Engineer: The target is the regulatory protein MarR from Leptonema illini.

Target sequence: MSDDRFFLLCINHNLKRTARATTQAFDTALRPHGLRIGQFNALAALRQLGDLTLKEMGEFLGLDRTTLLRSIEPLTERGLIEREKEGRRVILRMTPEGRNLFRKTFPVWRQTQEAMLDAFGRERWEAMKRDCHDLERIAQETK

Starting binder sequence: DPVDDVVELLRERLNDFVERGAGEAAAESLARDVATYERIFRSKGYRRLAARQGADELSEEDRRAIDEYLERKFGALKEEIRRRIEELRRAR

Computed backbone of the complex, before any changes:
């Protein structure tokens, strides 16, 4: 009996391939500025929401603590984000250098985003986004 | 003010959805986005007020003050989205 249907049916495999493809598209566009899409997302969160604890940023981005710390470590090393301990919490703040880089890279992100939305379909994306949210909830409840 | 900026952004997105005739999925997705932003701002509000008072936790009255502030900021938008979803479901 053939196992060739496994990859046609596996929810996880299919979603991972899609995520890798979109990650690569954004990473390629951002590479001239030394950013990956995950790092851009962290800067975007701080720009939009203001200073955040690690827990708040992880909750907003949907990342566990270990993954988040690994994603932002290069930003800290480059002086784009500061970590400051306040009591038992770590507060993340964007530096002036991080603000400048975000401002320069936002148009690059927007162009990439708009190109994919134009090709894929905006209403089609909103429907897929709802389905992704529902599947995320179902997966969290299956534990 | 990040809260005012986010509310304005989300309202502009709702207006765009209405102008385009976007369906139920878009409205439901926007409702989830609004809830996510509000949850983060509530966490920040509780944390900041507790820190200024030198407390680990806020009293129920102080929590209610933060919740009321957020309701003033997000309440109308949440109601508009809820009504839009209900309207779209009736048109099905």
């Amino acid at each position: 009996m053939s196992d060739d249907r496994f990859f046609l049916l596996c929810i996880n495999h299919n979603l991972k391939r899609t995520a890798r493809a979109t990650t690569q598209a954004f990473d390629t566009a951002l590479r001239p500025h030394g950013l990956r899409i995950g790092q851009f997302n962290a800067l975007a969160a701080l720009r939009q929401l203001g200073d955040l604890t690690l827990k708040e940023m992880g909750e907003f981005l949907g990342l566990d603590r270990t993954t988040l710390l690994r994603s932002i470590e290069p930003l800290t090393e480059r002086g784009l984000i500061e970590r400051e301990k306040e009591g038992r919490r770590v507060i993340l703040r964007m530096t002036p250098e991080g603000r400048n880089l975000f401002r320069k890279t936002f148009p690059v992100w927007r162009q990439t985003q708009e190109a994919m939305l134009d090709a894929f379909g905006r209403e089609r994306w909103e429907a897929m986004k709802r389905d992704c949210h529902d599947l995320e909830r179902i997966a969290q409840e299956t534990k | 003010d990040p809260v005012d900026d986010v509310v304005e952004l989300l309202r502009e997105r709702l207006n765009d959805f209405v102008e385009r005739g976007a369906g139920e999925a878009a409205a439901e997705s926007l409702a989830r986005d609004v809830a996510t932003y509000e949850r983060i701002f509530r966490s920040k509000g509780y944390r900041r007020l507790a820190a200024r008072q030198g407390a680990d936790e806020l009293s129920e009255e102080d929590r209610r003050a933060i919740d009321e502030y957020l309701e003033r900021k997000f309440g109308a938008l949440k109601e508009e989205i809820r009504r839009r979803i209900e309207e779209l479901r009736r048109a099905r």

Analyst: All structures and effects on binding here are computed predictions, not experimental measurements.

Engineer: Does V6H, in the binder's first helix, leave predicted binding increased, decreased or unchanged?

Analyst: Decreased. Val6 only grazes the target's Gln48, while histidine hydrogen-bonds to that residue's backbone and rests against it and Leu49. However, the binder's Ile40 loses its contact with target Leu49, which may outweigh the additions. The starting design remains the parent, the best so far and the basis of the next variant.

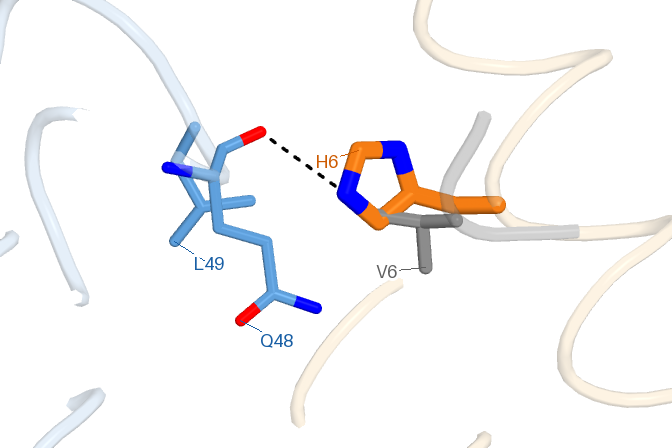
V6H beside target Gln48 and Leu49, with the old side chain gray, the new one orange and target residues blue. These views use one predicted model apiece and draw its polar contacts as dashes; the description keeps to bonds found in a majority of the models.

Engineer: True or false: R47K, in the binder's second helix, strengthens predicted binding.

Analyst: False; it gets far weaker. Arg47 forms a salt bridge with target Glu56 and lies against Thr53, Glu56 and Arg89. Lysine keeps the charge but loses those contacts and sits near the target's positive Lys55. Binder Ser43 also lets go of target Glu56. Positive charge alone seems insufficient here.

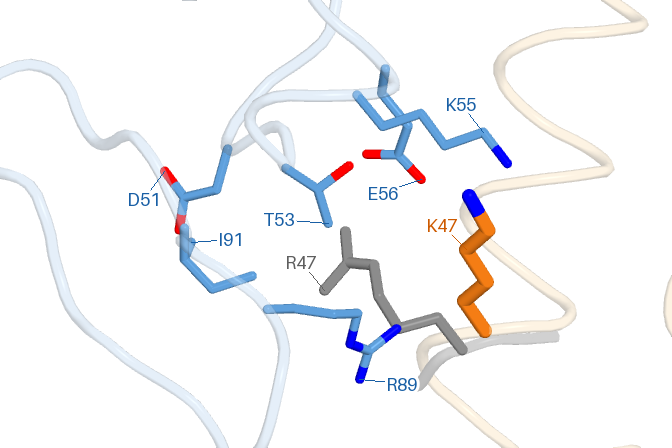
R47K among target Thr53, Lys55, Glu56 and Arg89.

Engineer: Would R13Q, in the first helix, bind better or worse than the parent?

Analyst: Far worse, by prediction. Binder Arg13 pairs with the target's negative Glu126, despite lying near its positive Lys129. The variant has no reliable docked arrangement, so its contacts are unknown, but removing the charge behind that salt bridge is a plausible cause.

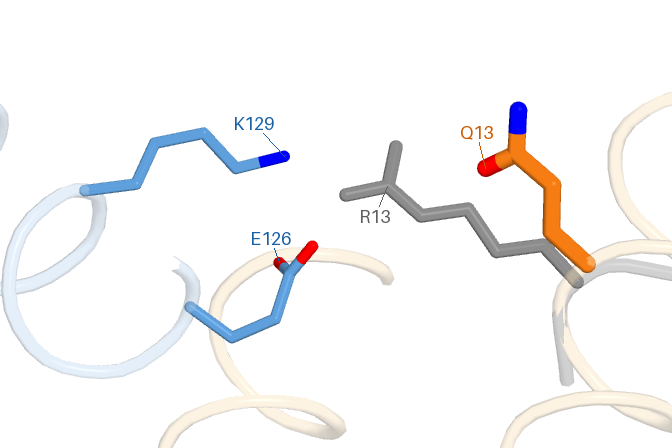
R13Q with target Glu126 and Lys129.

Engineer: Would R47I be a gain or a loss for binding?

Analyst: A predicted loss. Of arginine's contacts, isoleucine keeps only the one with target Arg89, and it cannot form a salt bridge. The binder's neighboring Arg48 now pairs with target Glu56 and hydrogen-bonds to the Asp51 backbone, apparently without making up the difference.

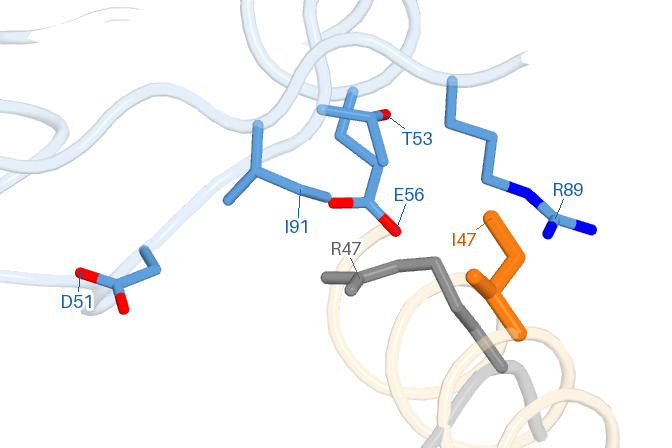
R47I near target Asp51, Thr53, Glu56 and Arg89.

Engineer: How would you classify E28S, in the second helix: binding increased, decreased or unchanged?

Analyst: Essentially unchanged in the model. Glu28 lies against target Arg130 and forms a salt bridge with it, while the short serine hardly reaches it. That ion pair seems dispensable, perhaps because water competes well for both charges. The parent keeps Glu28.

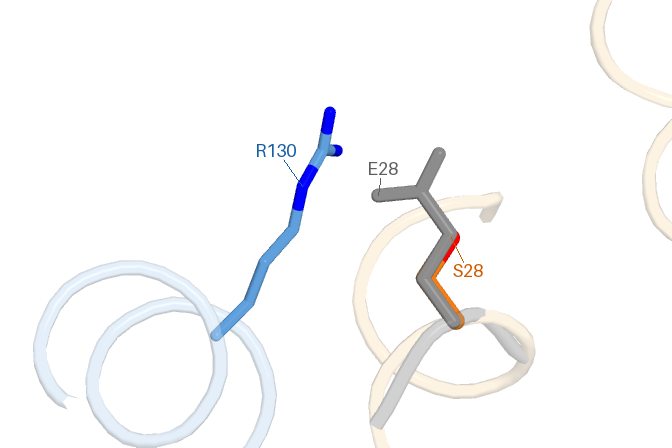
E28S opposite target Arg130.

Engineer: True or false: A76G, in the third helix, strengthens binding.

Analyst: False; predicted binding is about the same, and the change is dropped. Neither alanine nor glycine makes lasting contact with the target here. A hydrogen bond appears between binder Arg32 and target His133, with no evident benefit.

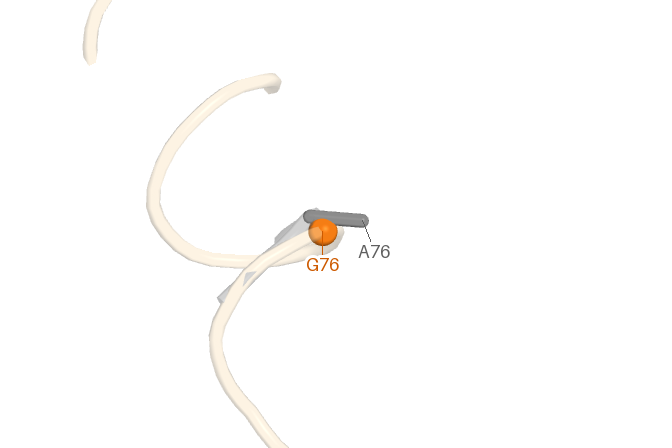
A76G, with no target residue close enough to draw.

Engineer: Is S43R, in the second helix, expected to bind better or worse than the parent?

Analyst: Far worse. The small Ser43 fits against target Glu56 and hydrogen-bonds to it. With arginine, the binder cannot be placed on the target with confidence. Although its charge complements glutamate, the long side chain may simply lack room.

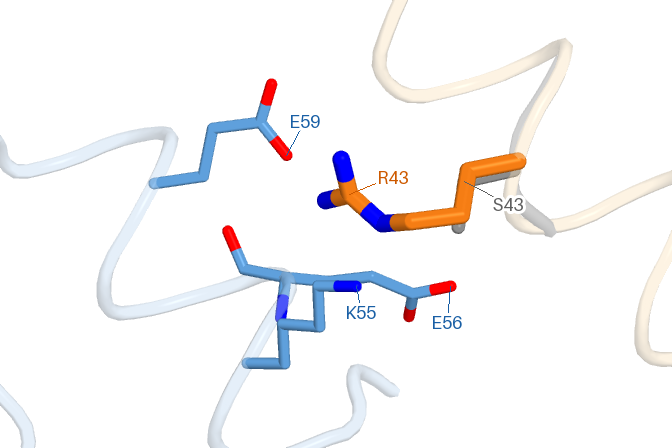
S43R overlaid on the parent's pose, with target Lys55, Glu56 and Glu59.

Engineer: Is R47Q a gain or a loss?

Analyst: A loss in computed binding. Glutamine still touches target Arg89 but gives up arginine's contacts with Thr53 and Glu56, and binder Ser43 also loses its hold on that glutamate. A neutral polar group appears to be no substitute for the salt bridge.

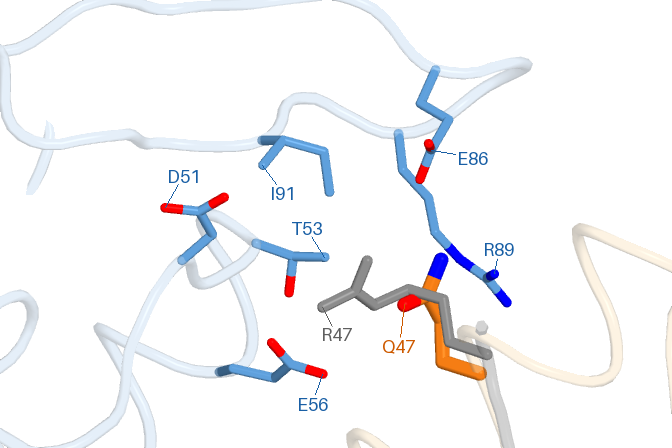
R47Q amid target Thr53, Glu56 and Arg89.

Engineer: Does R92Q, at the binder's C-terminus, increase binding, decrease it or leave it unchanged?

Analyst: It leaves predicted binding about unchanged. This loop position has no persistent target contact as arginine or glutamine, which probably explains why its charge matters little. The parent stays.

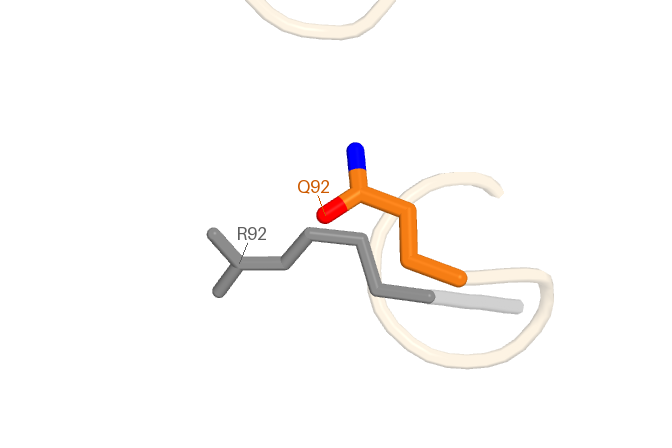
R92Q, with no target residue near enough to show.

Engineer: True or false: T36K, in the second helix, strengthens binding.

Analyst: True, predicted binding improves. Thr36 rests against target Phe60. Lysine preserves that contact and adds a hydrogen bond to the same residue's backbone. Its length plausibly helps, offering a hydrocarbon stretch to the phenylalanine and a positive tip to the backbone. This variant becomes the parent.

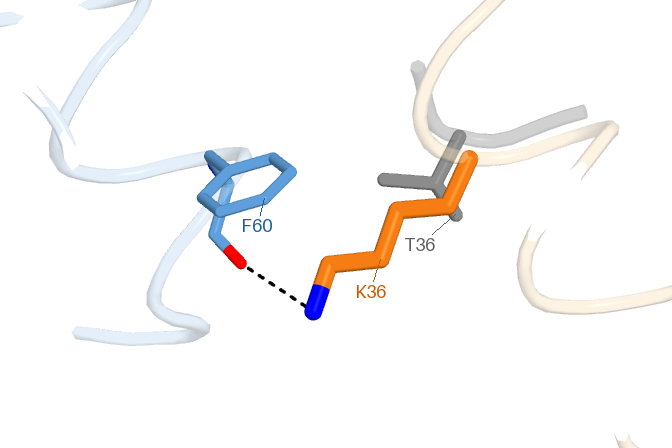
T36K next to target Phe60.

Engineer: Would S29A, in the same helix, bind better or worse than this new parent?

Analyst: Worse, according to the prediction. Ser29 hydrogen-bonds to target Glu126, also the partner of binder Arg13. Alanine only skims the target's Glu126 and Lys129, so the missing hydroxyl is the likely cost.

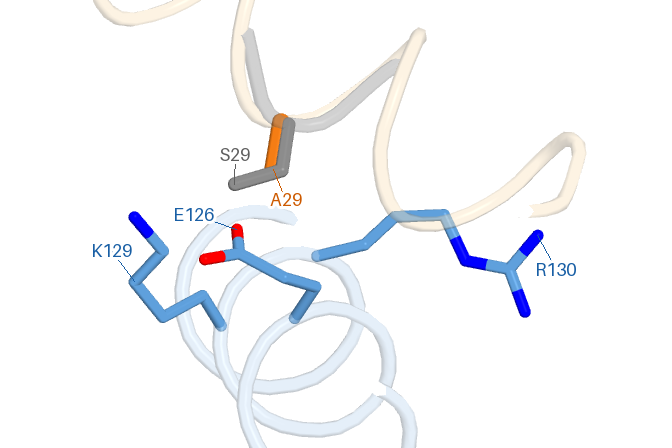
S29A with target Glu126, Lys129 and Arg130.

Engineer: Would Y37D, also in the second helix, be a gain or a loss?

Analyst: A large predicted loss. Tyr37 nestles against target Gln48, Leu49 and Phe60 and hydrogen-bonds to Gln48. The aspartate variant yields no trustworthy pose. A likely reason is the cost of taking a charged group out of water and setting it against a mostly hydrophobic patch.

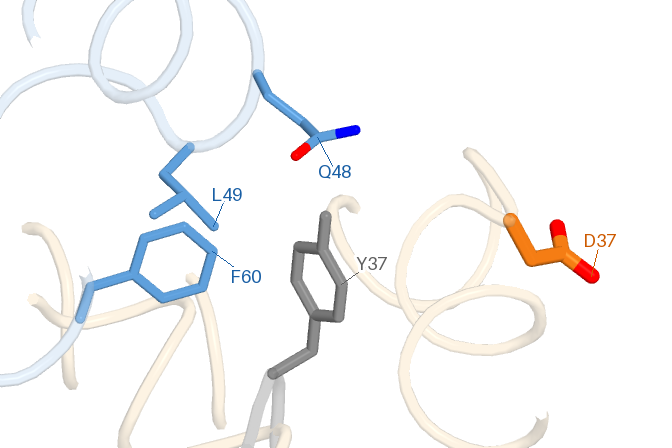
Y37D superimposed on the parent's pose, with target Gln48, Leu49 and Phe60.

Engineer: And Y37V: increased, decreased or unchanged?

Analyst: Modelled binding is roughly unchanged. Valine loses the hydrogen bond to target Gln48 and only brushes Leu49 and Phe60. Distant contacts shift too, with binder Asp33 losing its salt bridge to target Lys129. The contacts don't explain this tolerance, but the contrast with aspartate suggests that nonpolar character matters more than the ring. Tyr37 stays.

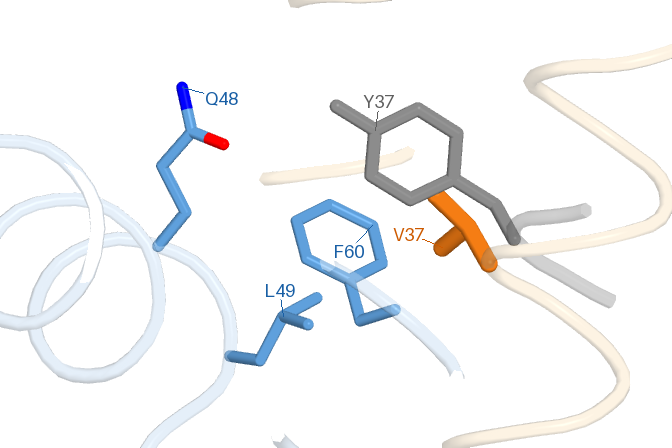
Y37V facing target Gln48, Leu49 and Phe60.

Engineer: True or false: K36R strengthens binding.

Analyst: False; it is predicted to be essentially unchanged, so Lys36 stays. Arginine still lies against target Phe60 but lacks the backbone hydrogen bond. At target Gln48, binder Val6 gains a contact and binder Tyr37 loses its hydrogen bond. A long, positive side chain may count for more at position 36 than lysine's particular bond.

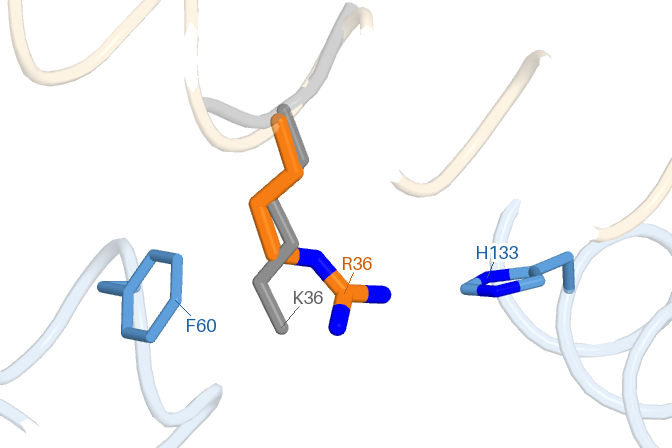
K36R with target Phe60 and His133.

Engineer: Would I40N, in the second helix, bind better or worse than the parent?

Analyst: Far worse in the model. Ile40 sits against target Leu49, Glu56 and Phe60. Asparagine hydrogen-bonds to the Glu56 backbone but stays snug only with Phe60. The polar bond seems a poor exchange for hydrophobic packing.

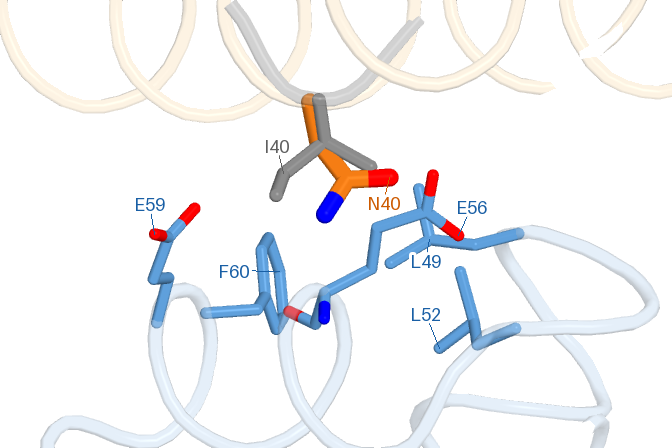
I40N among target Leu49, Glu56 and Phe60.

Engineer: Is R32Y, earlier in that helix, a gain or a loss?

Analyst: A predicted gain, and it joins T36K in the parent. Both arginine and tyrosine lean on target His133, while binder Glu28 loses some contact with target Arg130, so the contacts don't explain the improvement. Possibly a neutral ring suits a histidine with the target's positive Arg130 and Arg137 nearby.

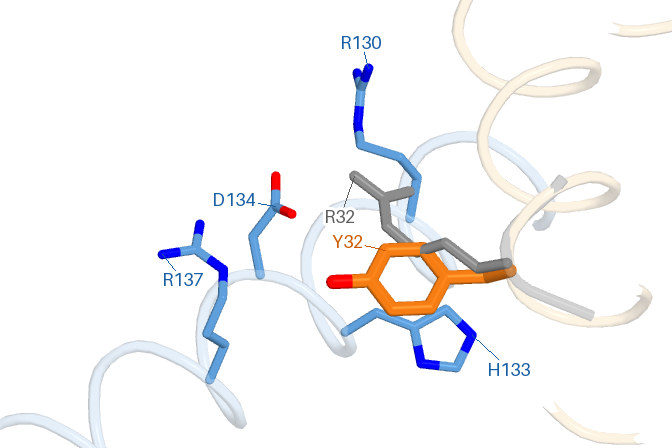
R32Y near target Arg130, His133, Asp134 and Arg137.

Engineer: Classify F17L, in the first helix: is binding increased, decreased or unchanged?

Analyst: About unchanged, as computed. Phe17 touches target Glu126, whereas leucine has no lasting target contact, suggesting that the ring contributes little. The change is not kept.

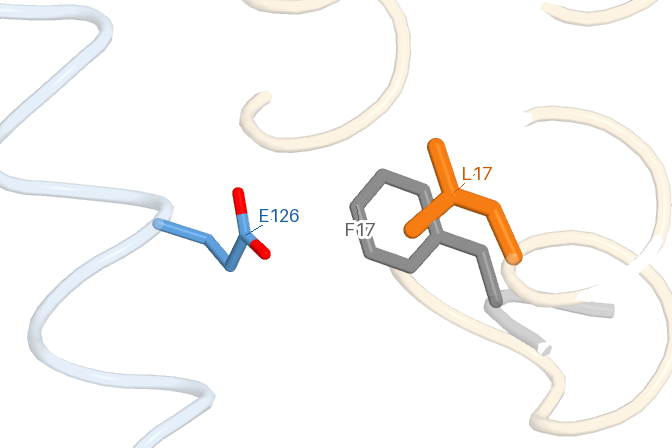
F17L beside target Glu126.

Engineer: True or false: D33E, in the second helix, strengthens binding.

Analyst: False; predicted binding hardly moves, and Asp33 stays. The longer glutamate loses the salt bridge to target Lys129 and only grazes it and His133. Binder Arg47 gains contact with target Glu56, while binder Lys36 loses its hydrogen bond to target Phe60. Neither lost interaction appears essential.

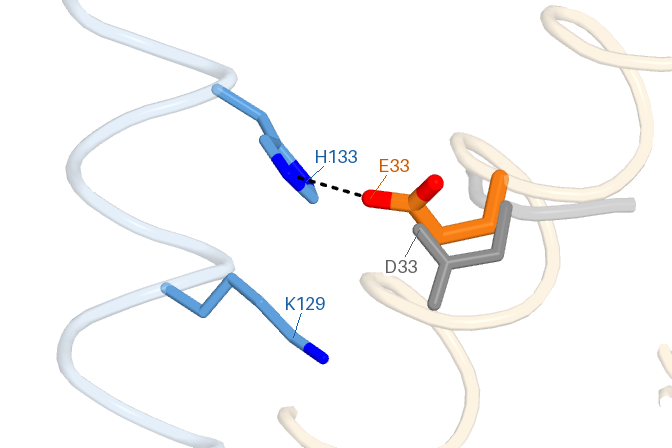
D33E with target Lys129 and His133.

Engineer: Would R47M bind better or worse than the parent?

Analyst: Worse, by prediction. Methionine reaches target Glu56 and Arg89 but loses the salt bridge and the Thr53 contact. Binder Arg48 again engages target Asp51 and Glu56, yet binder Ser43 and Arg39 lose their bonds to target Glu56 and Glu59, respectively. Position 47 seems to need arginine's reach together with its broad, charged tip.

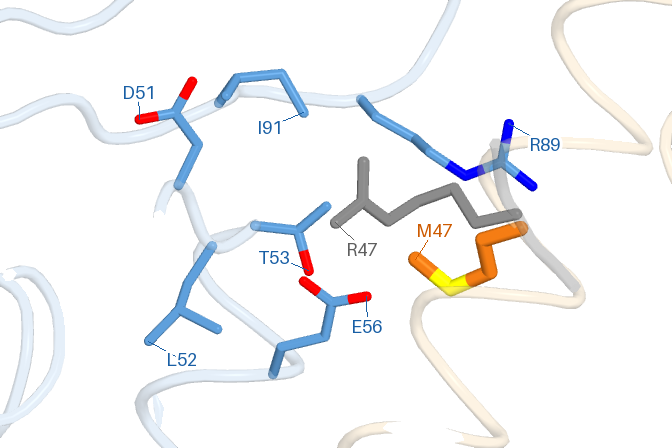
R47M among target Asp51, Thr53, Glu56 and Arg89.

Engineer: Which design is best overall?

Analyst: The one carrying T36K and R32Y. It is predicted to bind far better than the start, with a confidently modelled interface.

Final sequence: DPVDDVVELLRERLNDFVERGAGEAAAESLAYDVAKYERIFRSKGYRRLAARQGADELSEEDRRAIDEYLERKFGALKEEIRRRIEELRRAR

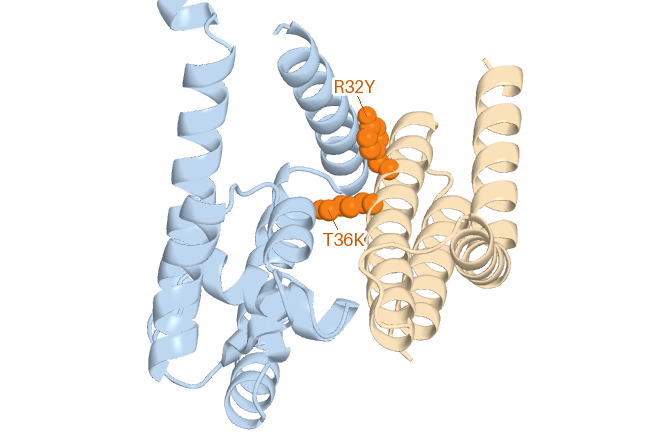
The whole final complex, with the target pale blue, the binder pale orange and the changed side chains, Lys36 and Tyr32, as orange spheres.

Engineer: What does this target want from a binder?

Analyst: The predictions favor an interface carried mainly by the binder's second helix, combining hydrophobic packing with specific polar partners. Against target Leu49 and Phe60, they favor hydrophobic Ile40, tyrosine or valine at binder position 37, and lysine or arginine at 36. Target Glu56 is best served by the binder's Arg47 and small Ser43, and target Glu126 by its Arg13 and Ser29. Beside target His133, tyrosine is preferred to arginine at binder position 32.

They disfavor aspartate at 37, asparagine at 40, bulky arginine at 43, histidine at 6, and removing the charge at 13 or the hydroxyl at 29. Every replacement tried for Arg47 fares worse, even lysine. Binder positions 17, 28, 33, 76 and 92 tolerate the changes tried, without predicted benefit.